Designing a minibinder for the UPF0235 protein C4576_29485

The target is the bacterial UPF0235 protein C4576_29485. Its site combines strands, whose backbones offer hydrogen bonds, with largely hydrophobic side chains from those strands and the nearby helices and loops.

Target sequence: MLKVKLVPRSSRNQIIGKEGGIYRIKITAPPVEGKANNALIEYLSGLLEVPKGMVLILSGETSRMKILGVAGLSAEELQRRLDSAMP

Starting binder, 63 residues: GRRLSPEEFAEGFKEFAEENGKKFDIYEFEDDDGVIYLFVFSGMTADELNALVAEFREELKNQ

Modelled complex:
């Protein structure tokens, strides 16, 4: 299982480390103040290159802590996008 | 039936998805306003993901 933590306020995207299939990634903070649901979906749709309909809010719709799910993305495609975010 | 915190939901759903043989990755976004957990499922349609979540929520009602 891969687990990735994105570190806001970085001026560039980079993978900090990989251990036991867990990735830690520094990326530019999302342009989403207050984590508005539509803006967050738009941001993730663009970042992961998937249609907006593939981004689901699983829990925390009205909470500052949210759980989202993304369907239709292969492991290869995810890894390609992560690799392209490396310096 | 208790309501789960987002953290409890994430951990429980992770275990449930693993028990059901699903392949996924977890991303964690953290900023000043809060934390977002993102589950990315390989080889699954949006309808299948919705069904998986509904199954998990039904399991929670039985606990």
């Amino acid at each position: 299982m891969l687990k990735v933590k994105l570190v806001p306020r970085s001026s560039r995207n980079q993978i900090i480390g990989k251990e036991g299939g867990i990735y830690r990634i520094k990326i530019t903070a999302p342009p989403v103040e207050g984590k508005a649901n539509n803006a967050l979906i738009e941001y993730l749709s663009g970042l992961l290159e998937v249609p907006k309909g593939m981004v689901l809010i699983l829990s925390g719709e009205t909470s500052r802590m949210k759980i989202l799910g993304v369907a239709g993305l292969s492991a290869e495609e995810l890894q390609r996008r992560l690799d392209s975010a490396m310096p | 039936g208790r309501r789960l915190s987002p953290e409890e939901f994430a951990e429980g759903f992770k275990e449930f998805a693993e028990e059901n043989g699903k392949k996924f990755d977890i991303y964690e976004f953290e900023d000043d306003d809060g934390v977002i957990y993102l589950f990315v499922f390989s080889g699954m349609t949006a309808d299948e993901l919705n069904a998986l979540v509904a199954e998990f929520r039904e399991e929670l009602k039985n606990q």

All structures and effects on binding described here come from computational prediction, and none is measured.

In the starting design, the binder's second strand pairs with the target backbone at Lys66, Leu68 and Val70, while its helices cover target Leu56, Leu58, Met65 and Ile67. Every mutation is in the binder, and each design is compared with its parent, the best design up to that point.

What happens when P6L, Y27T, G34Y and L38N are made together?

Result: Computed binding goes down sharply, and the starting design remains the parent. The variant has no reliable placement on the target. In the parent, Tyr27 rests on target Leu78 and Leu82, and Leu38 on target Leu68, Gly69 and Val70. Smaller, more polar replacements may suit these hydrophobic surfaces poorly, though no single mutation can be blamed.

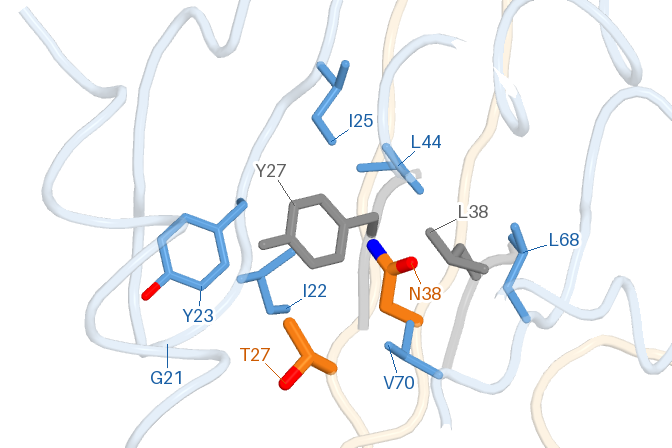
L38N and Y27T are shown with target Tyr23, Ile25, Leu44, Leu68 and Val70, with old side chains gray, new ones orange and target residues blue. The close-ups each come from a single predicted structure, whose polar contacts are dashed; the text goes by what most predictions agree on, which may be fewer bonds.

What does E28T do in the first strand?

Result: This design comes out far ahead in the prediction and becomes the parent. Binder Glu28 makes a backbone hydrogen bond with target Val4, whereas Thr28 pairs with target Tyr23 and lies against target Ile22. Binder Phe29 trades target Leu44 for Leu82, and binder Phe41 gains a backbone bond to target Gly72. Threonine is beta-branched and favors strands, which may help establish the new pairing.

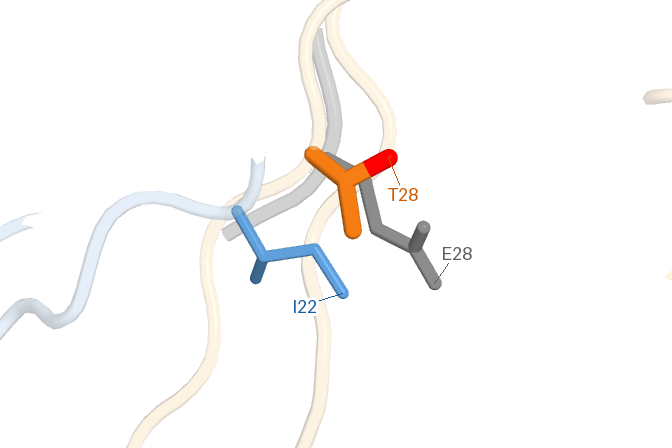
E28T is shown beside target Ile22, with the old binder laid onto the new pose.

How does S42P fare in the loop after the second strand?

Result: It is predicted to strengthen binding and is carried forward. Both serine and proline touch target Ser74, so the contacts do not explain the gain. Proline may help by stiffening the loop.

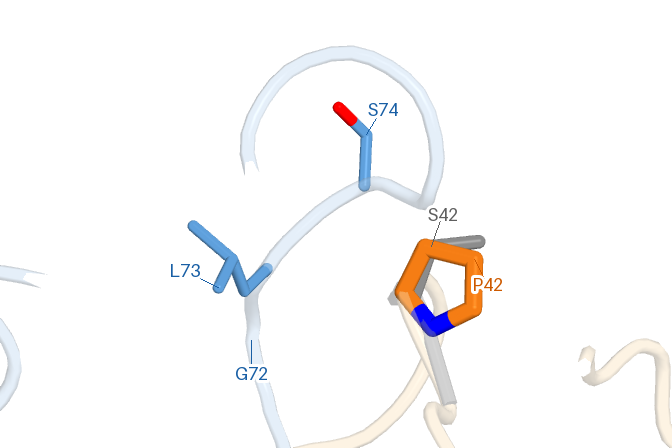
S42P is shown with target Gly72, Leu73 and Ser74.

What follows from D25E in the first strand?

Result: The design falls behind in the prediction, and Asp25 stays. Either acid contacts target Ala75, but binder Tyr27 loses its hydrogen bond to target Gln79 and its contact with target Leu82. Binder Glu30 also loses its backbone bond to target Ile25. The longer side chain may disturb how the strand sits.

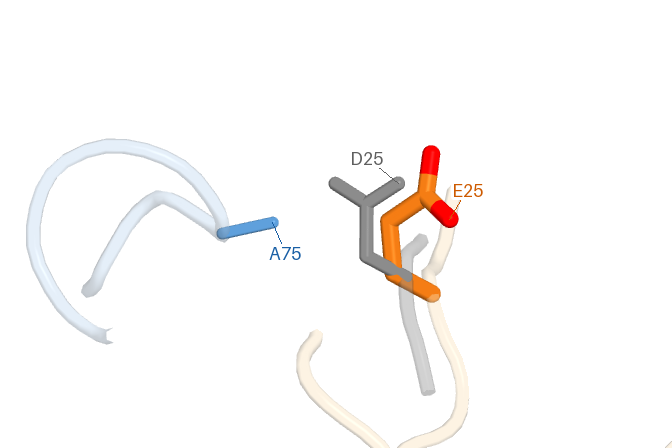
D25E is shown next to target Ala75.

How do F9I, D25L, D33Y and R57Q act together?

Result: They are predicted to weaken binding greatly and are dropped. No dependable complex emerges. In the parent, Phe9 reaches from the first helix to target Leu58, Ser59 and Ile67, while Arg57 in the second helix hydrogen-bonds to the backbone of target Leu58. Shortening both could loosen that patch, although the other mutations may matter as much.

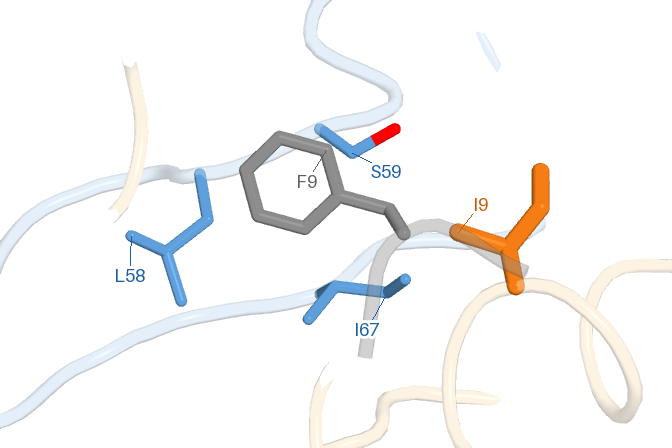
F9I is shown with target Leu58, Ser59 and Ile67.

What about D25F, G34D, V40T and L49Y?

Result: This combination comes out far behind in the prediction, leaving the parent in place. Binder Asp34 gains a salt bridge to target Lys35, Tyr49 adds hydrogen bonds to the target backbone at Gly69 and Val70, and Thr40 keeps valine's contacts. However, the binder shifts: its residue 25 leaves target Ala75, and its Tyr27 loses contact with target Tyr23 and a hydrogen bond to target Ala75. The new polar bonds apparently fail to offset the disruption.

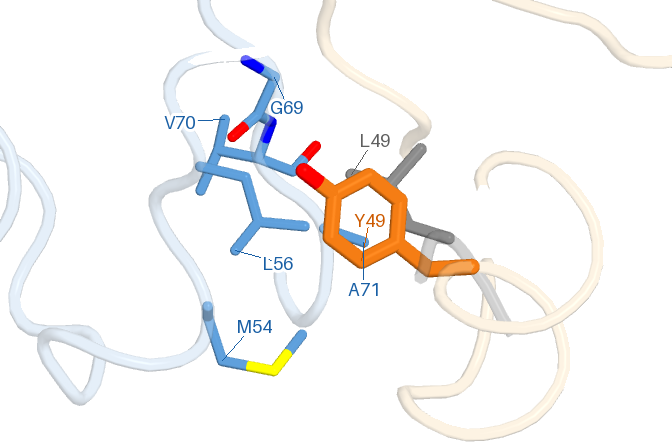
L49Y is shown with target Leu56, Gly69, Val70 and Ala71, with the old binder laid onto the new pose.

Where do E7W, A10F and F41H lead?

Result: Computed binding drops steeply, and none is kept. The variant's position on the target is uncertain. In the parent, Glu7 and Ala10 sit against target Met65 and Ile67 respectively, so large rings could crowd this helix face. Binder Phe41 bonds through its backbone to target Val70 and Gly72, and histidine's own effect there is unknown.

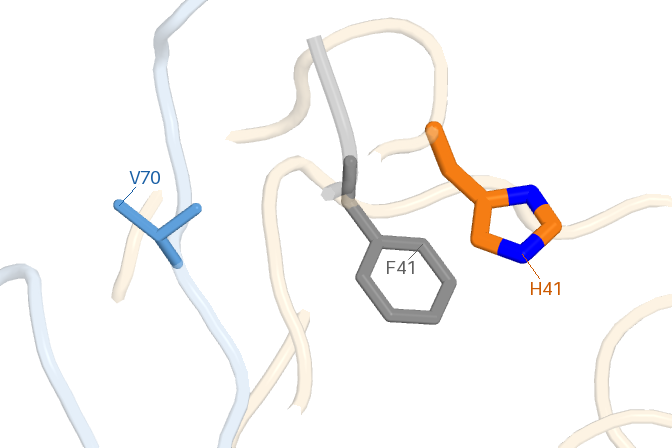
F41H is shown near target Val70, with the variant laid onto the parent's pose.

What does E30P do in the first strand?

Result: It is predicted to weaken binding severely, so the parent stands. Binder Glu30 touches target Ile22 and forms backbone hydrogen bonds with target Tyr23 and Ile25, while the variant finds no convincing bound arrangement. Proline lacks a backbone amide hydrogen and can distort a strand, so it probably breaks this pairing.

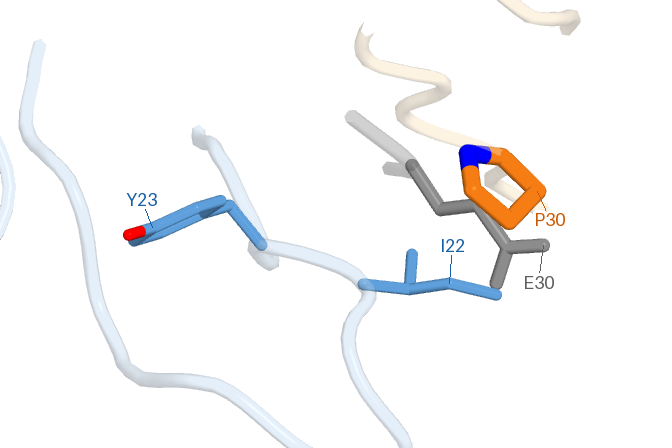
E30P is shown with target Ile22 and Tyr23, with the variant laid onto the parent's pose.

How does a design with Y27V, E30A and N50R compare?

Result: Computed binding goes up, and all three mutations enter the parent. Binder Val27 still meets target Tyr23 and Leu78, but gives up tyrosine's hydrogen bonds and its contact with target Leu82. Binder Ala30 no longer touches target Ile22 yet preserves the strand pairing, suggesting that the backbone matters most here. Binder Arg50 stays against target Leu56 and adds a hydrogen bond to the backbone of target Gly53. Any of these changes could contribute.

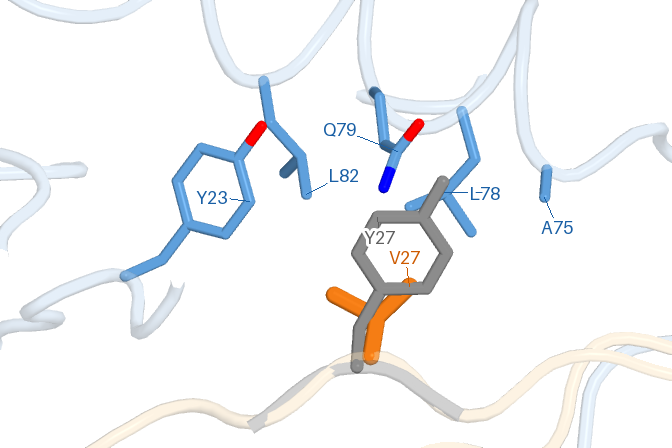
Y27V is shown with target Tyr23, Ala75, Leu78, Gln79 and Leu82.

What is the effect of G34I, I36V and L49F?

Result: The design lands far behind its parent in the prediction and is set aside. Binder Ile34 makes fuller contact with target Arg64, and binder Val36 retains target Leu40 and Leu68. In the binder's second helix, Phe49 loses leucine's contact with target Val70, and Arg50 leaves target Leu56. The ring may fit poorly, but these modest changes do not clearly explain so large a loss.

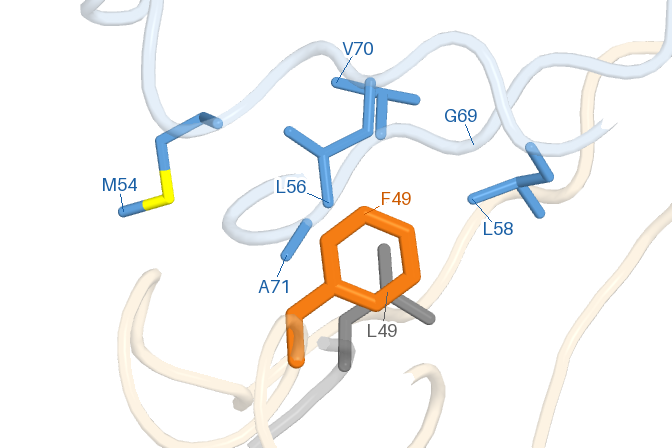
L49F is shown with target Leu56, Leu58, Gly69, Val70 and Ala71.

What happens with I36K, F39D and L49E?

Result: Computed binding goes down by a wide margin, and the parent is retained. The variant cannot be placed with confidence. In the parent, Ile36 covers target Leu40 and Leu68, Phe39 covers target Ile67, and Leu49 covers the patch around target Leu56 and Val70. Burying charges against these nonpolar surfaces is probably costly.

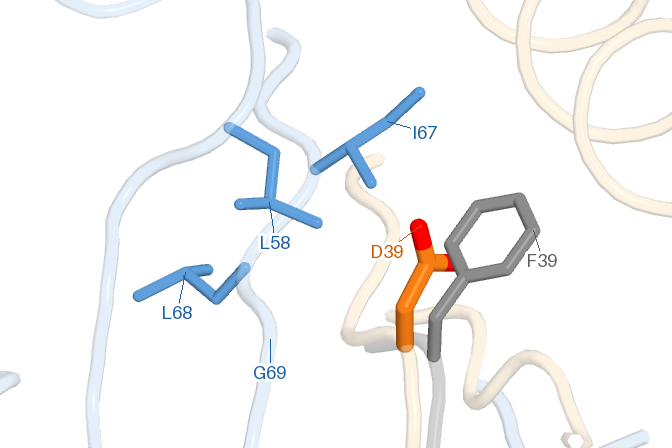
F39D is shown with target Leu58, Ile67, Leu68 and Gly69.

How does L38V fare in the second strand?

Result: It is predicted to weaken binding, and the parent keeps Leu38. Valine still reaches target Leu68 and Val70 but misses Gly69, while binder Val40 moves from target Val70 to Ala75. In this parent, the shorter side chain may fill the space less well.

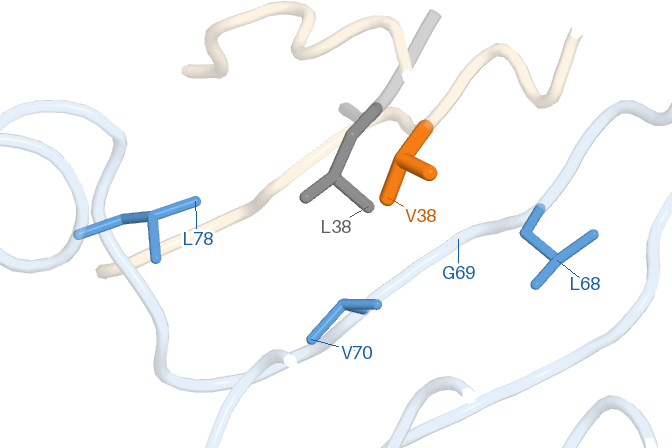
L38V is shown with target Leu68, Gly69, Val70 and Leu78.

What does F29L do in the first strand?

Result: Computed binding is about level, and the parent is unchanged. Leucine keeps the contacts with target Tyr23 and Ile25 but loses those with Ile15, Leu44 and Leu82. Binder Leu38 also rearranges, leaving target Gly69 and Val70 for Leu78. The ring's wider reach therefore seems dispensable.

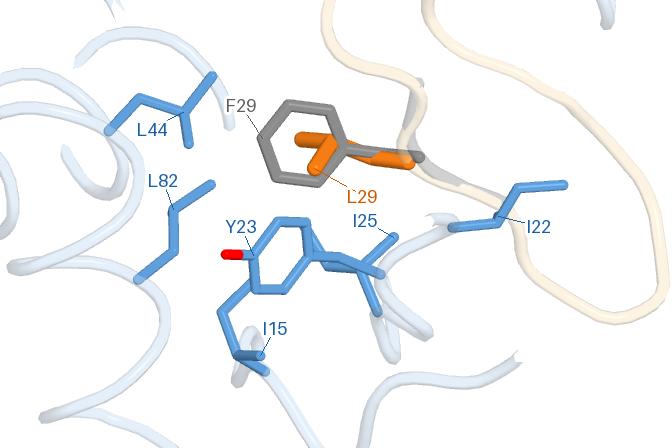
F29L is shown with target Ile15, Tyr23, Ile25, Leu44 and Leu82.

What follows from Y37E in the second strand?

Result: The design comes out behind in the prediction, so Tyr37 stays. Glutamate preserves the backbone bonds to target Lys66 and Leu68 but loses the ring's contacts with target Met65 and Ile67. Binder Thr28 also loses its hold on target Ile22 and Tyr23. Covering the hydrophobic side chains here appears to add something beyond strand pairing.

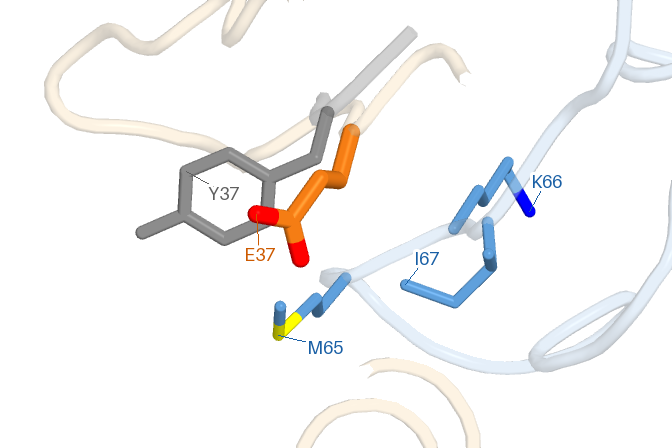
Y37E is shown with target Met65, Lys66 and Ile67.

How do F9L, V27Y and L38V act together?

Result: Computed binding falls markedly, and the design is discarded. Binder Leu9 keeps target Ile67 but loses Leu58 and Ser59, while binder Val38 only grazes target Leu68 and Val70. Binder Tyr27 recovers its hydrogen bonds to target Ala75 and Gln79, but binder Ile36 loses target Leu68. Thinner hydrophobic packing may outweigh the restored bonds.

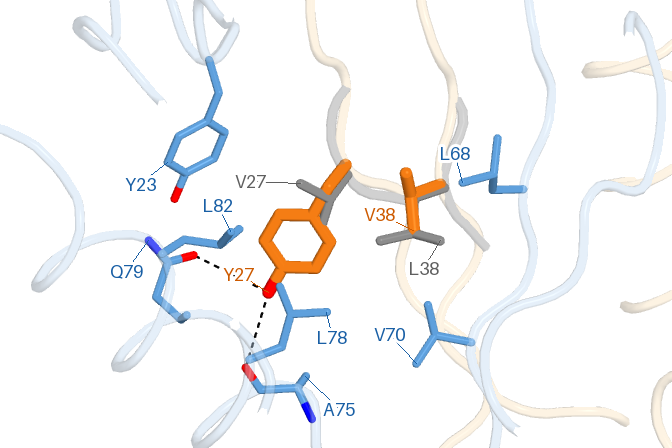
V27Y and L38V are shown with target Tyr23, Leu68, Val70, Ala75, Leu78 and Gln79.

What about F29L, D33N, V35P and L38V?

Result: Together they are predicted to strengthen binding, and all four are kept. Binder Leu29 contacts target Ile25 and Leu44, Val38 contacts target Leu68 and Val70, and Asn33 settles against target Arg64, which aspartate only brushes. Binder Pro35 loses valine's backbone bond to target Arg64 but keeps the one to Lys66 and the contact with Met65. Its place near the strand's start may explain why proline is tolerated. Since F29L alone is neutral and L38V alone is unfavorable, the gain presumably involves D33N, V35P or an interplay among the mutations.

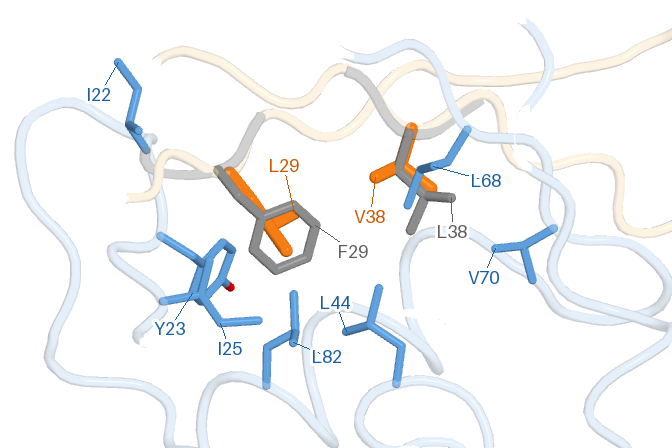
F29L and L38V are shown with target Tyr23, Ile25, Leu44, Leu68 and Val70.

Which design is best overall?

The design carrying Y27V, E28T, F29L, E30A, D33N, V35P, L38V, S42P and N50R comes out far ahead of the start in the prediction, with a confidently modelled interface.

Final sequence: GRRLSPEEFAEGFKEFAEENGKKFDIVTLADDNGPIYVFVFPGMTADELRALVAEFREELKNQ

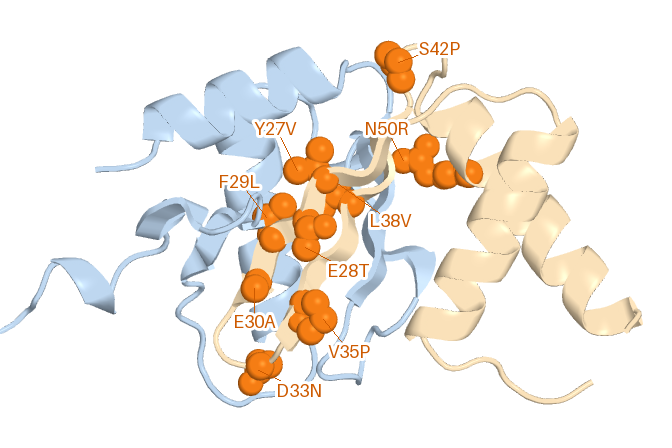
The whole final complex is shown with the target pale blue, the binder pale orange and the side chains that differ from the start as orange spheres.

What does this target want from a binder?

The predictions favor backbone pairing along both binder strands: positions 28 and 30 with target Tyr23 and Ile25, and positions 35, 37, 39 and 41 with the target stretch from Lys66 to Gly72. Single mutations in the binder support threonine over glutamate at 28, proline over serine at 42, aspartate over glutamate at 25, and tyrosine over glutamate at 37.

Around that pairing, they favor well-fitted hydrophobic side chains on the binder. Position 29 accepts phenylalanine or leucine, while 38 takes leucine or, depending on accompanying mutations, valine. Evidence from combined mutations, which is less specific, supports keeping binder Phe9, Ile36, Phe39 and Leu49, small residues at 10 and 34, and Val27 together with Ala30 and Arg50.

The predictions disfavor proline at binder position 30 and, as tested in combination, charges at 36, 39 and 49 or aromatic rings at 10 and 49. Extra hydrogen bonds or a salt bridge are not enough to raise computed binding when the surrounding fit suffers.